# A nanobody against a hydroxylase domain

A tryptophan sits on a helix near the start of our target, with methionine, leucine and isoleucine for neighbours. The target is an aspartyl/asparaginyl beta-hydroxylase domain-containing protein from Alphaproteobacteria, and the binder is a 125-residue nanobody.

Here is the target: DPRTHYSTPIWMIWQQMLRPLMDGITAQYGYASCEYSKIMLARLSAGAVIDRHIDGAGSNLVTHKVHVPLQTNPGAVFYIDDEERHLEVGRAYEVNNIAPHGVQNTGDEDRIHLIFEFFDAAQ

And here is the starting nanobody: DVQLVESGGGSVQAGGSLRLSCAASGKTFRPYIAGWFRQAPGKEREGVAAGIFSTGTTYYADSVKGRFTVSLDNAENTVYLQMNSLKPEDTALYYCAAAAVDFDRDVYQPELDYWGQGTQVTVSS

Folding the sequences together gives this model.
Amino acid sequence: DPRTHYSTPIWMIWQQMLRPLMDGITAQYGYASCEYSKIMLARLSAGAVIDRHIDGAGSNLVTHKVHVPLQTNPGAVFYIDDEERHLEVGRAYEVNNIAPHGVQNTGDEDRIHLIFEFFDAAQ
Amino acid sequence: DVQLVESGGGSVQAGGSLRLSCAASGKTFRPYIAGWFRQAPGKEREGVAAGIFSTGTTYYADSVKGRFTVSLDNAENTVYLQMNSLKPEDTALYYCAAAAVDFDRDVYQPELDYWGQGTQVTVSS
């Protein structure tokens, strides 16, 4: 049950500030009540690689995972189903966790994404 | 450990201005997201302003929009809150908080434990 997944007391405070950004991104899904179950900052250092993998089933397959690039460079590339994509600052991207994917950063600057997960909490 | 230190608080008459600063003591870190929170006596802590500094994106509570500005000095890794047109209802203990990341090979958790001790702002009518 995604309602039982929750973050630290600091997450409760940060949610107030980040909520307008996240709500703006998730409005297109049309859910009556979006709830946000996770938030993180993810860094991929210059020259680093995250090998191809499939995210596990986990405790909740109904959540959506969204990447919001905060800092990036042209060498930062996602590989999803043999397709390369560079995710750009100024956009938000839902990443399909159940497809094979990987990431590499051939650039000389770190790549930083805000990542959050959300779900429809309608009763 | 990194400790955030707020400064710039004080007493001011309604209509006045203050500029709060938030800097790290100890180890070097770079805040990608930072924000200001406040807590008035008998009330819950509330978010006031935040910035995602790599994109220039900022967020403000409705009660402070147009009066407060959050910013980052990249050279000093110092977060500011410029507070103009202050009102008695802005009286509160103001806290700085920041999210930063360390190196990770897979997926990082945000480091949201960086907090200041707070600086008091008192606005008299």

Nothing here is measured at the bench: both structures and outcomes are computed predictions. Numbering runs sequentially along each chain, with no antibody scheme. Each variant is built on, and compared with, the current lead, our best design so far.

## CDR3 and the CDR1 flank

We begin with G35F in CDR1. The starting nanobody cannot be placed reliably on the target, so we can't say what Gly35, or any of its residues, touches. Once G35F is in the sequence, affinity is predicted to be lower. Placement stays uncertain, leaving no contacts to explain why.

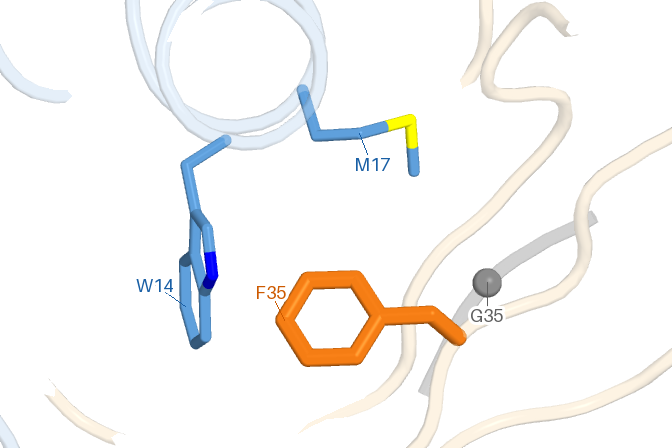
G35F with target Trp14 and Met17, showing the old side chain in gray, the new in orange and target residues in blue. The close-ups each come from a single predicted structure, whose polar contacts are dashed; only those that persist from model to model count as bonds in the text.

Now take G35V+A99Y+F103Y, which pairs a smaller replacement for Gly35 with two CDR3 tyrosines. If these are engineered into the binder, the target is expected to find it a looser partner. Again no dependable pose emerges. Perhaps position 35 has little room, but the tyrosines could also be responsible.

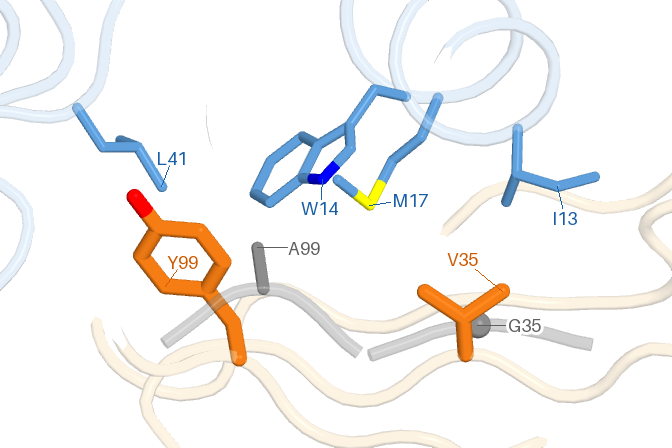
A99Y and G35V, with target Ile13, Trp14, Met17 and Leu41.

P110F trades a rigid CDR3 proline for an aromatic side chain. It appears inconsequential for predicted binding, and the pose remains unresolved.

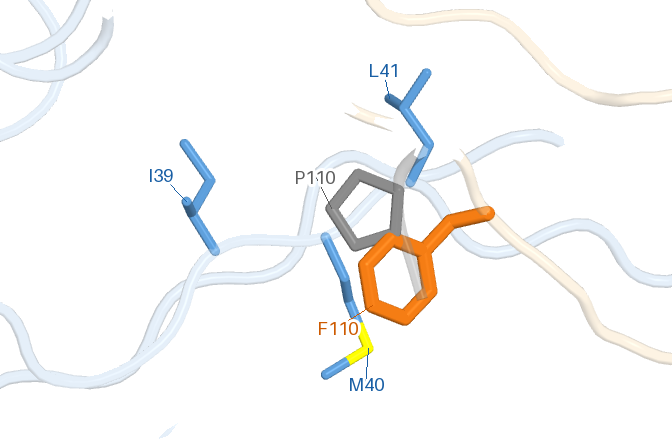
P110F, with target Ile39, Met40 and Leu41.

I33R+A97L+A100Y+P110L puts a charge into CDR1 and bulk into CDR3. In this variant, modelled recognition of the target is poorer. With no trustworthy contacts, we can't divide the blame.

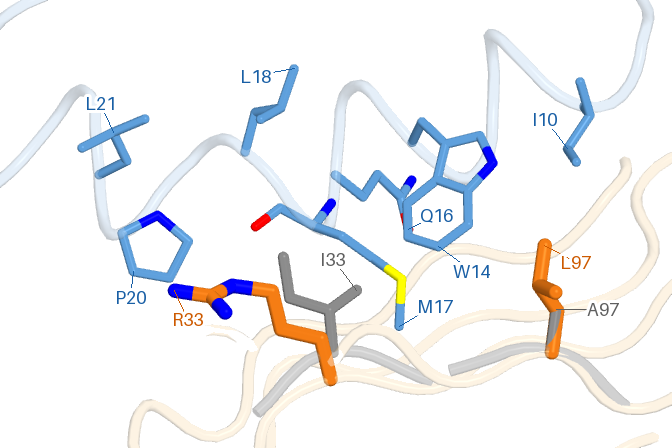
I33R and A97L, the old binder overlaid on the new pose, with target residues including Trp14, Met17 and Leu18.

Y108S replaces a CDR3 ring with a small polar group. Once it is in the sequence, computed affinity is about unchanged, and there is still no settled interface to inspect.

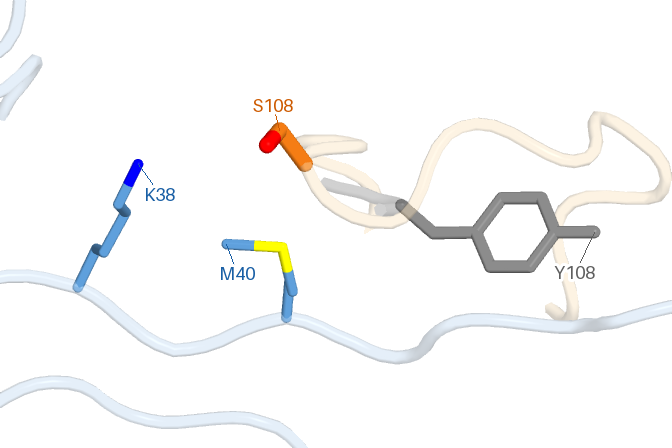
Y108S, the old binder overlaid on the new pose, with target Lys38 and Met40.

F103L keeps a CDR3 position hydrophobic but makes it aliphatic. If we build it in, the target is predicted to find much the same partner. The pose stays uncertain, and the starting design remains the current lead.

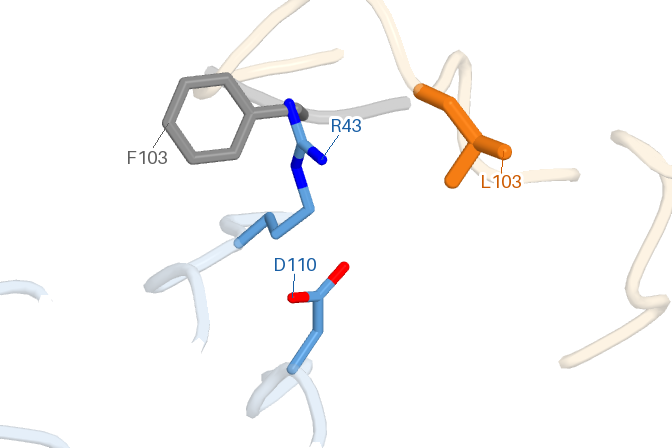
F103L, the old binder overlaid on the new pose, with target Arg43 and Asp110.

E111A removes a negative charge late in CDR3. It appears beneficial to predicted binding and gives us a new lead. We now have a pose to read, in which Ala111 just grazes target Ile10. So faint a contact hardly explains the gain; more plausibly, glutamate is costly to strip of water beside this hydrophobic surface.

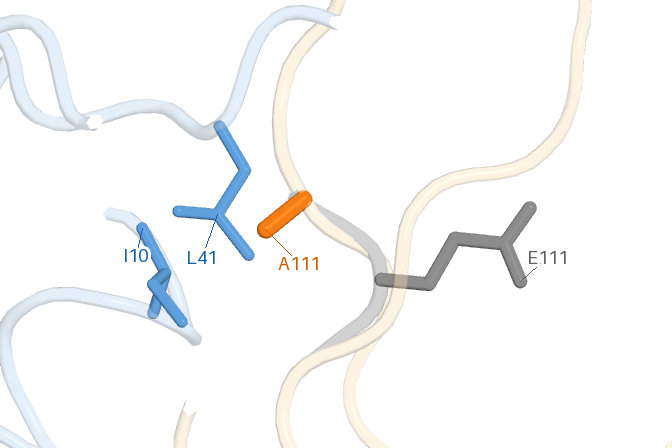
E111A, with target Ile10 and Leu41.

## Around the target's Leu41 and Trp14

V101W enlarges a CDR3 valine that rests against Leu41 and Arg43 on a target strand. In this variant, predicted recognition is poorer. The reliable pose disappears, suggesting that an indole is too large for the space valine occupies.

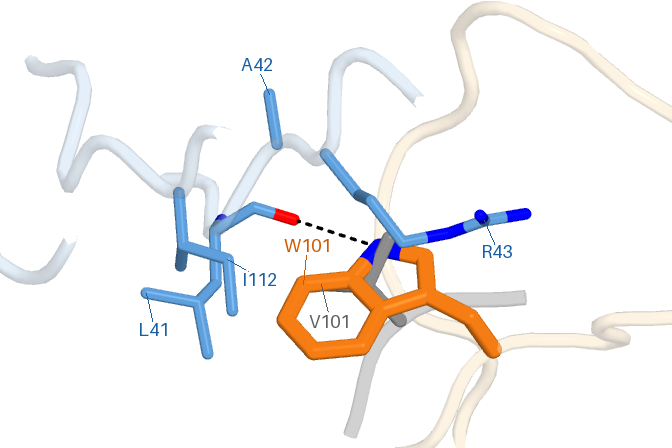
V101W, with target Leu41, Ala42, Arg43 and Ile112.

Q109D shortens and charges a CDR3 glutamine that brushes target Met40. Once it is in the sequence, affinity is expected to be lower. The nanobody again loses its defined placement. A short carboxylate may sit badly beside methionine, though such a light original contact tells us little.

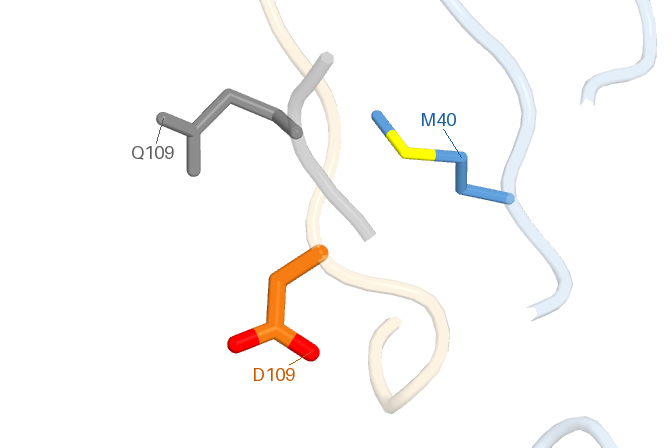
Q109D, overlaid on the earlier design's pose, with target Met40.

Next comes R30I+I33T+A98P+Y108F. In CDR1, Ile33 lies against target Trp14 and Leu41, while binder Arg30, Ala98 and Tyr108 skim target Gln71, Trp14 and Met40, respectively. If all four go in, the target is predicted to find a far looser partner. No credible pose survives. Threonine may weaken a hydrophobic contact, or proline may distort the base of CDR3, but neither is tested alone.

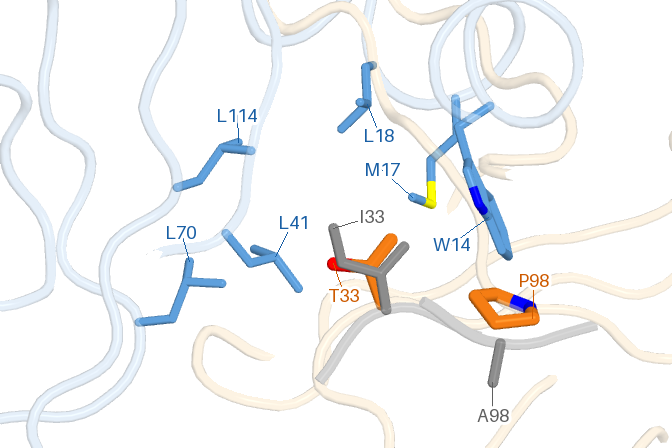
I33T and A98P, overlaid on the earlier design's pose, with target residues including Trp14, Leu18 and Leu41.

A99I extends a CDR3 alanine that only just reaches target Trp14 and Leu41. It appears beneficial to modelled binding and joins E111A in the current lead. Ile99 now presses against both residues and against target Ile10. The branched hydrocarbon probably fills a gap between helix and strand.

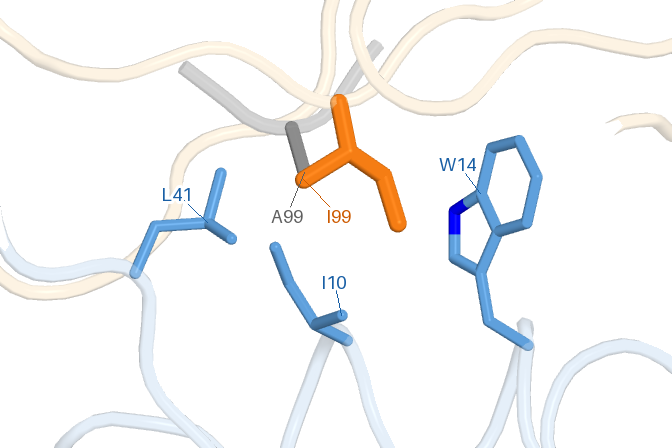
A99I, with target Ile10, Trp14 and Leu41.

## Toward the target's Lys65 and Leu70

We return to Y108S, now with Tyr108 nestled against target Met40 and Ile115 and hydrogen-bonded to Lys65. In this variant, predicted recognition is essentially intact, and the current lead stays. Serine makes only glancing contact with target Met40, Leu41, Ala42 and Ile115. The contacts don't explain this tolerance: a well-connected side chain can apparently contribute little overall.

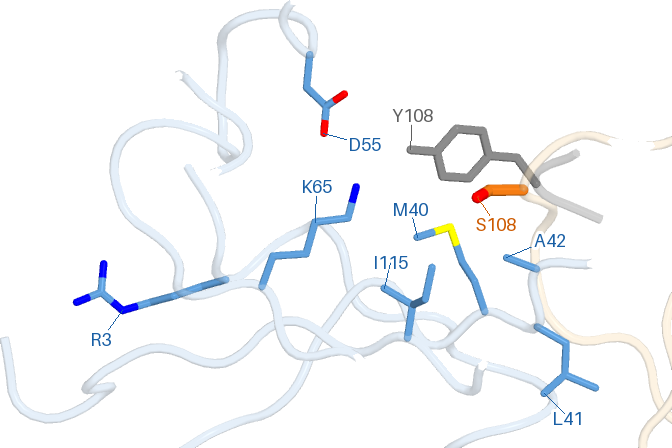
Y108S, with target residues including Met40, Lys65 and Ile115.

Y32V shrinks a CDR1 tyrosine that leans on target Leu70, Gln71 and Ile112 and hydrogen-bonds to Gln71. Once it is in the sequence, computed affinity is lower. The pose shifts, and valine meets target Leu41, Leu70 and Ile112 without that bond. Binder Tyr59 gives up its packing and hydrogen bond with target Gln16 for contact with Leu21, and binder Asp113 loses its hydrogen bond to Trp14. In this background, the losses seem to outweigh the new packing.

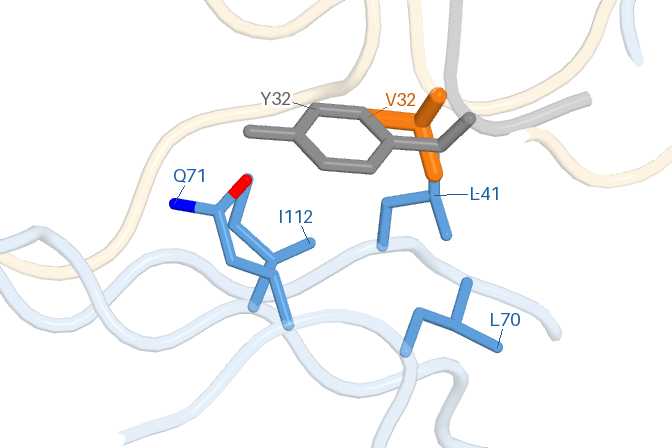
Y32V, with target Leu41, Leu70, Gln71 and Ile112.

Now consider Y32V+A50V+Y108S+Q109E. Both tyrosines start with the contacts just described; Ala50 in CDR2 sits against target Met17, and Gln109 grazes target Met40 and Leu41. If this set is engineered in, the target is expected to find a tighter partner, so all four carry forward.

In a shifted pose, Val50 reaches target Trp14 as well as Met17, and Val32 contacts Leu70, Gln71 and Ile112. Ser108 brushes target Arg43, while binder Glu109 has no consistent partner. Binder Tyr59 again leaves Gln16 for Leu21, binder Trp115 gains Ile10, and binder Ser54 loses its packing against Leu70. Better filling around Trp14 is a tempting explanation, but A50V is never isolated. Notice that Y32V, unfavorable alone, is accommodated in this company.

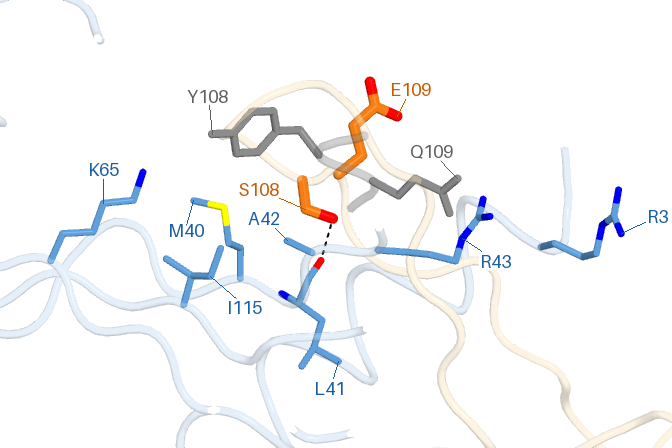
Y108S and Q109E, with target residues including Met40, Arg43 and Lys65.

## CDR3 beside the target's Arg43

D102P replaces an aspartate in light contact with target Arg43. It appears beneficial to predicted binding and enters the current lead. The proline makes no lasting target contact, but neighbouring Val101 gains packing against target Ile112. Because proline restricts the backbone, it may help by holding the loop in a useful shape.

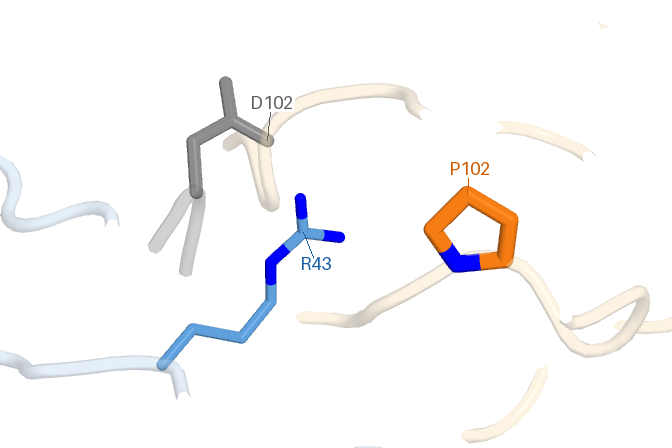
D102P, the old binder overlaid on the new pose, with target Arg43.

I99L+F103L+P110S changes three CDR3 positions. Beforehand, Ile99 rests on target Trp14 and Leu41, Phe103 has no stable contact, and Pro110 skims target Arg43. In this variant, modelled recognition is better, and we keep all three.

The pose shifts again. Leu99 retains Trp14, Leu103 lies along Arg43, and Ser110 forms a backbone-to-backbone hydrogen bond with target Leu41. Binder Arg30 switches its salt bridge from target Glu109 to target Asp110, Val32 exchanges Leu70 and Gln71 for Leu41, and framework Phe37 gains target Met17. Serine has the backbone NH that proline lacks, which may help it pair with the strand. Still, P110F also removes proline and makes little difference in the starting design, so context or side-chain size probably matters, and the credit stays with the group.

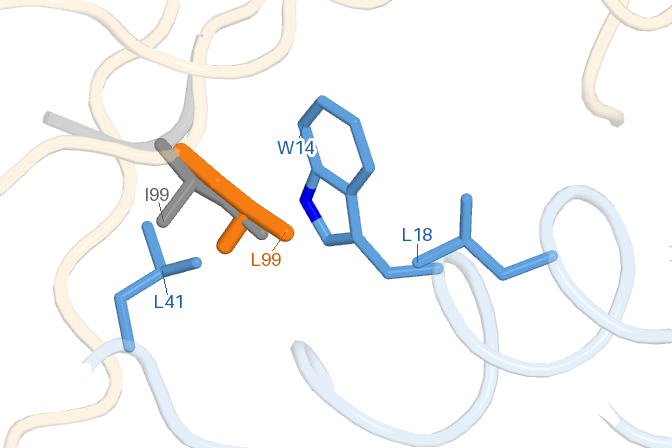
I99L, the old binder overlaid on the new pose, with target Trp14, Leu18 and Leu41.

## The whole interface

That variant is our best overall, with a confidently modelled interface and far better predicted binding than the start. It carries Y32V+A50V+A99L+D102P+F103L+Y108S+Q109E+P110S+E111A.

Here is its sequence: DVQLVESGGGSVQAGGSLRLSCAASGKTFRPVIAGWFRQAPGKEREGVAVGIFSTGTTYYADSVKGRFTVSLDNAENTVYLQMNSLKPEDTALYYCAALAVPLDRDVSESALDYWGQGTQVTVSS

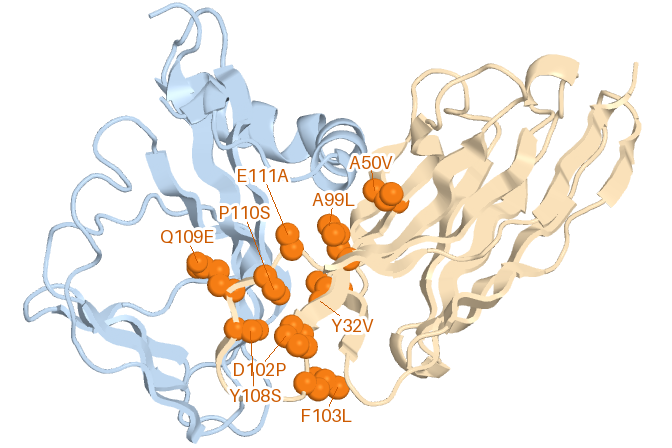
The final complex, with the target pale blue, the binder pale orange and side chains that differ from the start as orange spheres.

So what does this target want? The predictions favor, first, a hydrophobic cradle for its Trp14, built from binder Ile33, Phe37, Val50, Ala97 and Leu99, with Asp113 supplying a hydrogen bond. A medium aliphatic side chain at position 99 has the most direct support. Nearby, the ring of binder Tyr59 covers target Leu18, Pro20 and Leu21.

Second, they favor a CDR3 whose backbone can pair with the target's. Binder Asp106, Ser108 and Ser110 bond this way to target Ser45, Arg43 and Leu41, respectively, with Pro102 perhaps steadying the loop. Compact valines at binder positions 32 and 101 cover target Leu41 and Ile112.

Third, they favor charges with partners: in the final model, binder Arg30 meets target Asp110, and binder Glu109 meets target Lys65.

In the backgrounds tried, the predictions argue against giving the binder glutamate at 111, aspartate at 109, tryptophan at 101 or phenylalanine at 35, and against shrinking Tyr32 to valine on its own.